# Side-chain substitutions in a minibinder against bacterial glutaredoxin

Target, a bacterial glutaredoxin: MAKVEIYTKAYCPYCMRAVMLLRQKQVAYNEYRIDQQPELRPQMLERANGGSTVPQIFINDQHIGGCDEMMALEARGELDPLLA

Starting minibinder: SNLRRRRIRRRAKKARKKLKKAKRLAKKINASETINTAIEVLEKGLKKLEKEEDDDEAEEKVNELEMFFEIFFEFIEAEEAAQ

Predicted structure:
């Protein structure tokens, strides 16, 4: 089972879309709410190589990117192998 | 300012109608926990919008909420089609 981490905030449509895909695939994930713990935003920025928007997704410590990047992997059939 | 606020209220009213439709559809198809959780998030967001007195904050909230509904209906329609 892959280690999946996602940085999110409340009322974030792309965060919702990303989380819904992970739930549909029945993938366990750790959610980091940057709106609840401000220290998580600098952590996200460092790990995401300057990506400043949510969501930011990491699978086995590999930076996937945001919602668009994860959806692109899914469309190519490349997401499931990463999640295995 | 008054015109902007009236436009935001009209959009919020439309969002409330969409929420009612979402709840009816979710009950009709005995929707998954994922869909019902999303409805709770949408309702919480709409309640915050309806209480927001700052026009800039209200417009940001309504923009995000409309995008939420767009994604939500894409998802629930897929679940309905799978039944």
């Amino acid at each position: 089972m892959a280690k999946v981490e996602i940085y999110t905030k409340a009322y974030c449509p792309y965060c919702m879309r990303a989380v819904m895909l992970l739930r549909q695939k029945q993938v366990a994930y750790n959610e980091y709410r940057i709106d609840q713990q401000p220290e998580l935003r600098p952590q996200m920025l460092e790990r995401a190589n300057g990506g400043s928007t949510v969501p930011q997704i990491f699978i086995n410590d590999q930076h996937i990117g945001g919602c668009d990047e994860m959806m692109a992997l899914e469309a190519r059939g490349e997401l499931d192998p990463l999640l295995a | 300012s008054n015109l902007r606020r009236r436009r935001i209220r009209r959009r919020a009213k439309k969002a409330r109608k969409k929420l009612k439709k979402a709840k009816r559809l979710a009950k009709k198809i005995n929707a998954s926990e994922t869909i019902n959780t999303a409805i709770e998030v949408l309702e919480k967001g709409l309640k915050k919008l309806e209480k927001e007195e700052d026009d800039d904050e209200a417009e940001e909230k309504v923009n995000e909420l409309e995008m939420f509904f767009e994604i939500f209906f894409e998802f629930i329609e897929a679940e309905e089609a799978a039944q």

All structures and binding outcomes here are computational predictions, and none comes from an experiment.

## Binder helices 2 and 3

The first trial changes Glu64 to Phe and Phe68 to Ile, both on binder helix 3. The starting design has no reliable placement on the target, so none of its residues can be assigned partners. Predicted binding stays about the same. The variant's placement is uncertain too, and the start remains the working design.

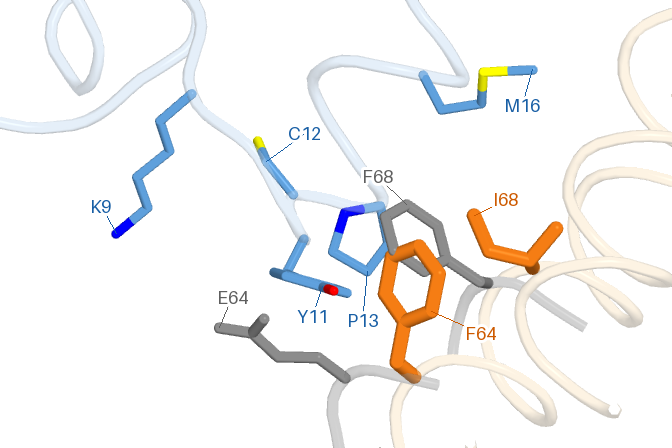
Glu64 to Phe and Phe68 to Ile, with old side chains gray, new ones orange, and target residues, including Tyr11, Pro13 and Met16, blue. The close-ups each come from a single predicted structure, whose polar contacts are dashed; the text goes by what most predictions agree on, which may be fewer bonds.

Further along helix 3, the next trial changes Phe75 to Trp. This is predicted to impair binding, though without a dependable pose the contacts cannot say why.

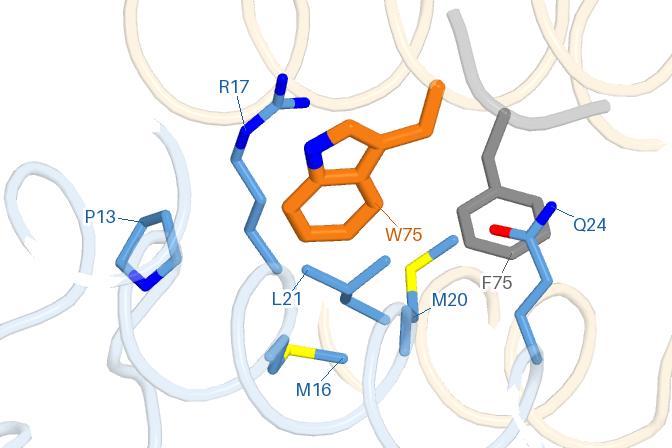
Phe75 to Trp, with target Arg17, Met20, Leu21 and Gln24.

Gly45 to Tyr, on helix 2, comes paired with Phe68 to Asp. Together they are predicted to destabilize the complex. The binder's position is still unresolved, and neither substitution can be blamed alone.

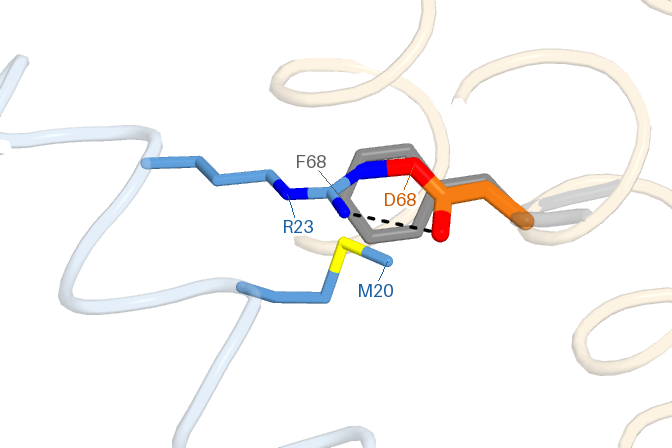
Phe68 to Asp near target Met20 and Arg23, with the old binder superposed on the new pose.

Glu64 to Met replaces an acid with a flexible, nonpolar side chain. Predicted binding is essentially unchanged, and no convincing interface emerges.

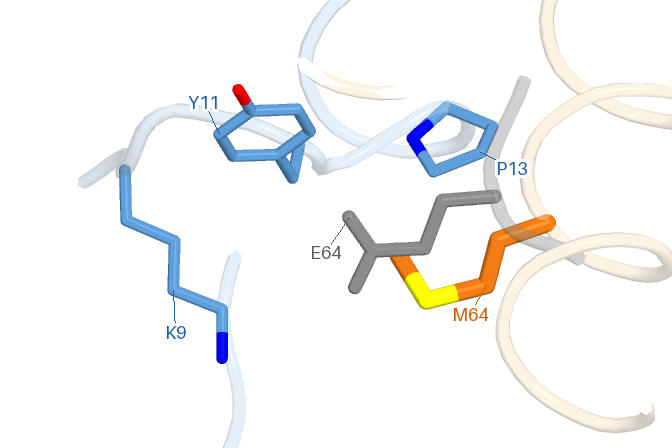
Glu64 to Met, with target Lys9, Tyr11 and Pro13.

Phe68 to Asn trades a ring for a small amide, and is predicted to impair binding. Asp also appeared here in a poorer variant, so polarity may be unwelcome, but there are no trustworthy contacts to check.

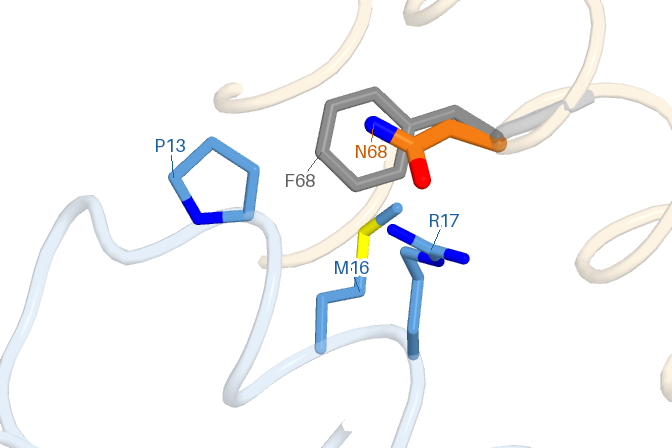
Phe68 to Asn near target Pro13, Met16 and Arg17, with the old binder overlaid on the new pose.

Ile71 to Val trims one carbon from a helix 3 side chain. The complex is predicted to be destabilized, for reasons the uncertain geometry leaves open.

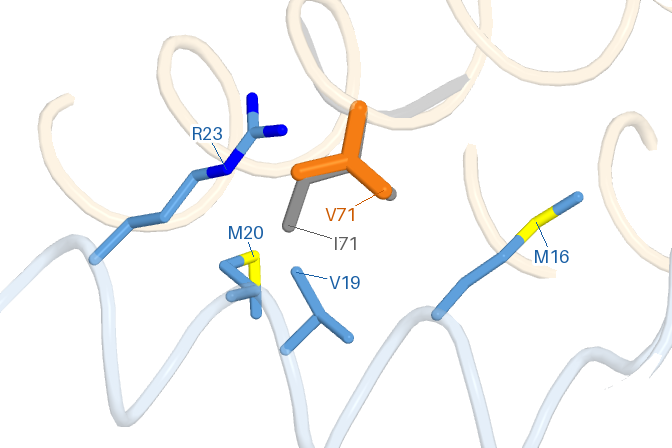
Ile71 to Val near target Met16, Val19 and Met20, with the old binder superposed on the new pose.

## Helix 2 and the target surface

Still on the starting sequence, the next trial combines Thr34 to Ala and Thr37 to Trp, neither threonine having defined partners. The pair is predicted to improve binding greatly, and both enter the working design.

The binder now has a definite seat on a helical stretch of the target. Its Trp37 lies across target Met16, Val19, Met20 and Arg23, while its Ala34 tucks against target Arg23 and Gln24. A broad indole plausibly suits this largely nonpolar patch, and alanine both allows a close approach and favors a helix more than threonine does. The trial does not separate their contributions.

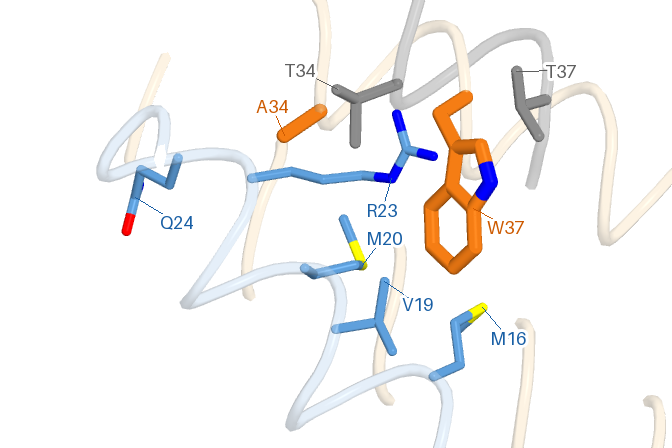
Thr34 to Ala and Thr37 to Trp, with target Met16, Val19, Met20, Arg23 and Gln24.

Gly45 to Thr adds a side chain where the binder only grazes Tyr11, on a target loop. Predicted binding hardly moves, and glycine stays. The threonine does rest against the tyrosine, but the added contact apparently brings little net benefit.

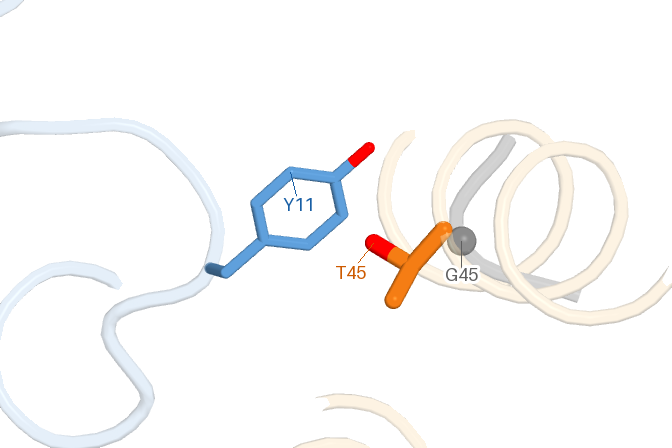
Gly45 to Thr, with target Tyr11.

Ala38 to Arg and Lys48 to Arg replace residues that touch target Met20 and Tyr11, respectively. This trial is predicted to destabilize the complex severely.

The binder shifts, with its Arg38 meeting target Met16 and its Arg48 finding no lasting partner. Binder Trp37 leaves target Met16 and picks up Lys9 and Ala10. Binder Ala34 loses target Arg23, and the salt bridge from binder Glu33 moves from that arginine to target Arg33. A likely reading is that position 38 has no room for a long, charged side chain, although the other substitution may contribute.

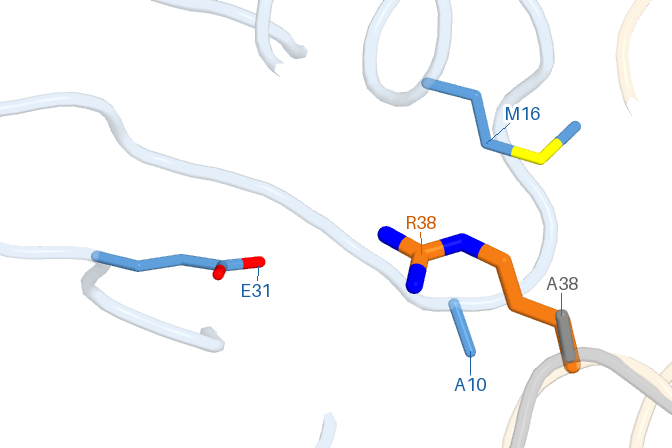
Ala38 to Arg near target Ala10, Met16 and Glu31, with the old binder overlaid on the new pose.

## Along the target from Tyr11 to Arg17

Phe68 to Ala removes a ring that contacts target Tyr11, Cys12, Pro13 and Met16. The substitution is predicted to improve binding and is carried forward. Alanine reaches only Met16, which also exchanges binder Val41 for Leu42 as a neighbor. Perhaps the ring crowded the junction of the target's loop and helix. A methyl group would ease that without the polarity of Asn or Asp, although those, like Ile, were tried before the binder had a settled pose.

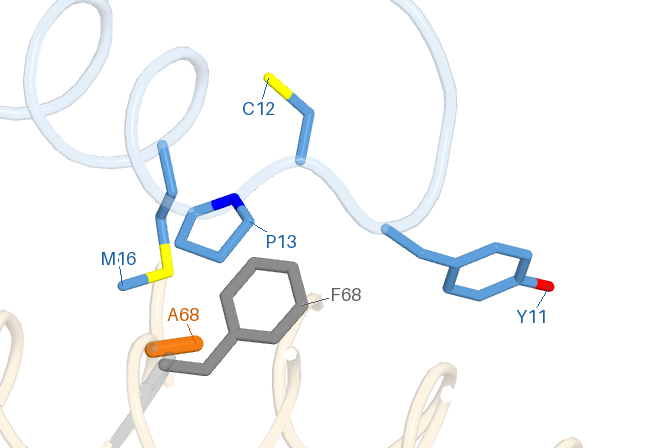
Phe68 to Ala, with target Tyr11, Cys12, Pro13 and Met16.

Next come Ile71 to Trp and Phe75 to Asn. The isoleucine sits among target Pro13, Met16 and Arg17, and the phenylalanine lies against Arg17 and Met20. Binding is predicted to be impaired.

The tryptophan keeps target Pro13 and Arg17 but swaps Met16 for Tyr14, while the asparagine touches Met20 and hydrogen-bonds to Gln24. Binder Glu74 loses its salt bridge to target Arg17. The hydrogen bond, even with new contacts from binder Val41 and Ala68, seems not to repay the lost bridge and disturbed nonpolar packing.

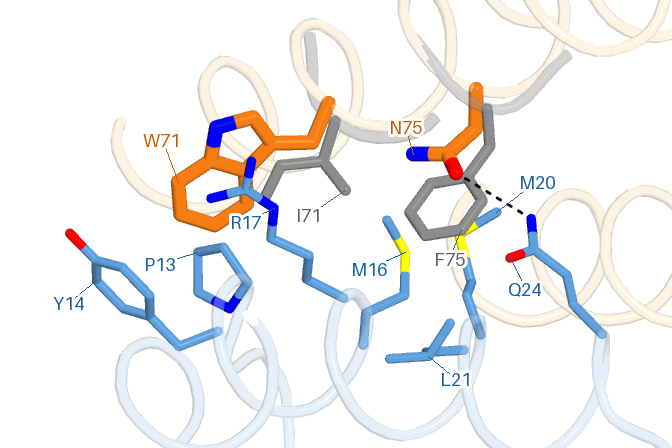
Ile71 to Trp and Phe75 to Asn, with target Tyr14, Met16, Arg17, Met20 and Gln24.

Lys48 to Trp alters a helix 2 residue that leans on target Tyr11. The predicted stability of the complex is much as before, so the working design keeps lysine. Tryptophan meets the same tyrosine, while binder Val41 regains target Met16 and binder Ala34 loses target Gln24. An aromatic ring here appears to offer no advantage over lysine's long chain.

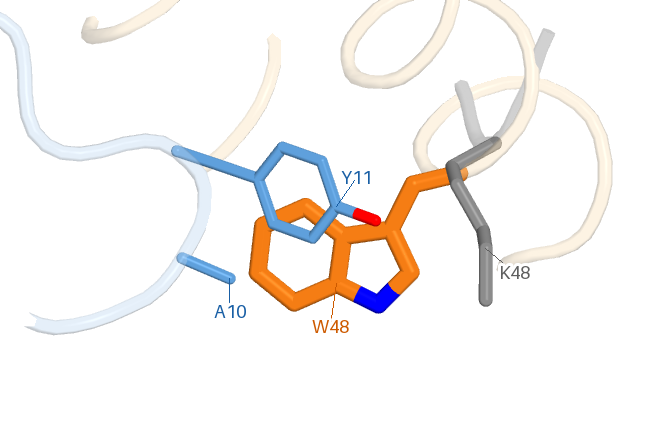
Lys48 to Trp, with target Ala10 and Tyr11.

Ile71 to Ser and Phe75 to Gly shrink the two side chains that together cover target Pro13, Met16, Arg17 and Met20. The pair is predicted to impair binding sharply. Serine only brushes Arg17, and glycine scarcely reaches Met20. Much of the nonpolar contact from helix 3 is gone, which probably outweighs a new hydrogen bond between binder Lys48 and target Tyr11.

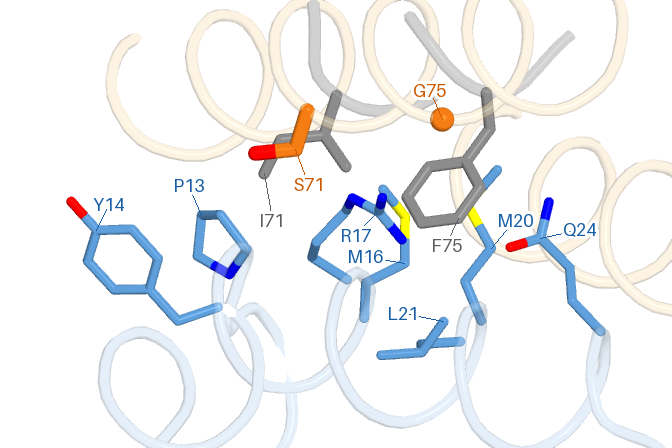
Ile71 to Ser and Phe75 to Gly, with target Pro13, Met16, Arg17 and Met20.

Ile71 to Glu, on its own, puts an acid at the site bordered by target Pro13, Met16 and Arg17. It is predicted to destabilize the complex strongly. The glutamate forms a salt bridge with Arg17 and touches Tyr14, but gives up Pro13 and Met16. Extra contacts from binder Ala34, Val41 and Ala68 do not rescue it. Taken with the Val, Trp and Ser variants, this suggests that the site prefers a nonpolar side chain of about isoleucine's size, despite the nearby positive charge.

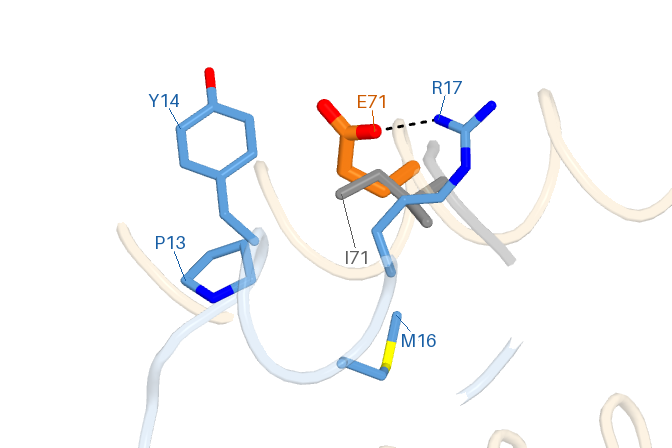
Ile71 to Glu, with target Pro13, Tyr14, Met16 and Arg17.

## Around target Met20

Trp37 to Phe and Phe75 to Trp exchange the binder's aromatic rings beside target Met20. The old tryptophan also covers target Met16, Val19 and Arg23, and the old phenylalanine touches Arg17. The exchange is predicted to impair binding badly, and the binder can no longer be placed with confidence. Losing the large ring at 37 may remove an anchor, but Phe75 to Trp was already unfavorable alone in the starting design, so either or both could be responsible.

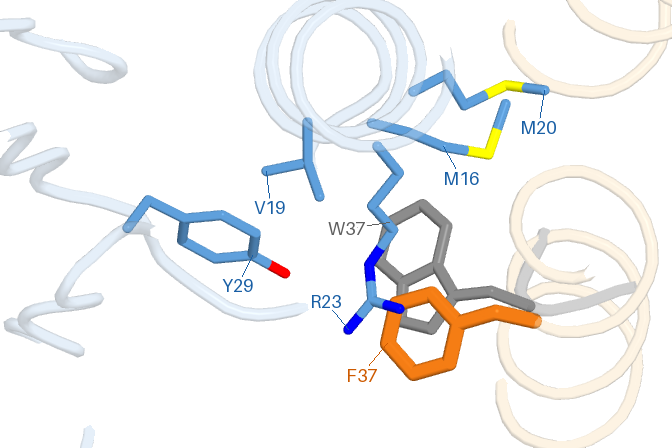
Trp37 to Phe near target Met16, Val19, Met20 and Arg23, with the variant superposed on the earlier design's pose.

## The target loop at Tyr11 and Cys12

Glu64 to Phe replaces an acid lying against target Tyr11 and Pro13. It is predicted to stabilize the complex and joins the working design. The ring keeps both partners and adds target Cys12, while binder Leu42 loses touch with target Met16. Tyrosine, cysteine and proline plausibly make a better bed for an aromatic ring than for a carboxylate.

The same substitution, paired with Phe68 to Ile, made no clear difference in the first trial, and neither did Met at 64 on its own. The benefit may depend on a binder that is already seated, or on the room left by its Ala68.

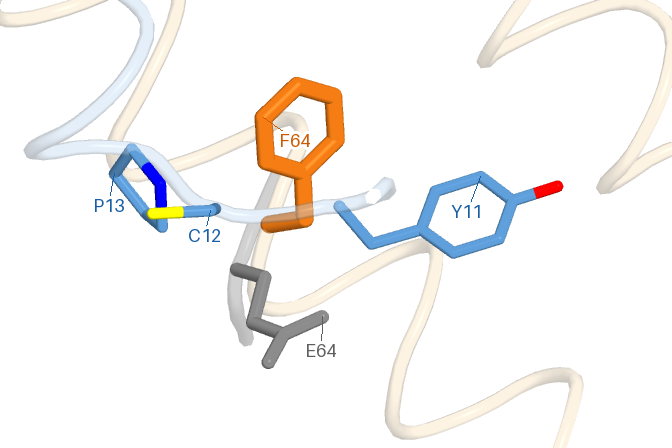
Glu64 to Phe, with target Tyr11, Cys12 and Pro13.

## The interface as a whole

The best design carries Thr34 to Ala, Thr37 to Trp, Glu64 to Phe and Phe68 to Ala. Together these are predicted to improve binding greatly over the start, and the interface is modelled with confidence.

Final sequence: SNLRRRRIRRRAKKARKKLKKAKRLAKKINASEAINWAIEVLEKGLKKLEKEEDDDEAEEKVNFLEMAFEIFFEFIEAEEAAQ

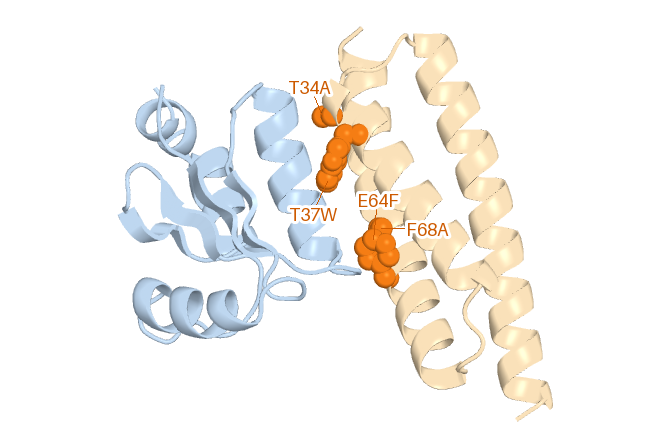
The final complex, with the target pale blue, the binder pale orange, and side chains that differ from the start as orange spheres.

The predictions favor a binder that covers the target from Tyr11 to Gln24 with well-fitted nonpolar side chains. On helix 2, that means Trp37 over target Met16, Val19, Met20 and Arg23, with small residues at 34 and 38 and Val41 against target Met16. On helix 3, it means Phe64 at the target loop, Met67 beside target Pro13 and Tyr14, a small Ala68, Ile71 among target Pro13, Met16 and Arg17, and Phe75 across target Arg17, Met20, Leu21 and Gln24. Binder Glu33 and Glu74 add salt bridges to target Arg23 and Arg17, respectively.

The predictions disfavor polar residues at binder positions 68 and 71, even when a salt bridge results, and none of the replacements tried for Phe75 appears in a better design. Paired substitutions also caution against a long side chain at 38 or a smaller ring at 37, while extra bulk at 45 or 48 brings no predicted gain.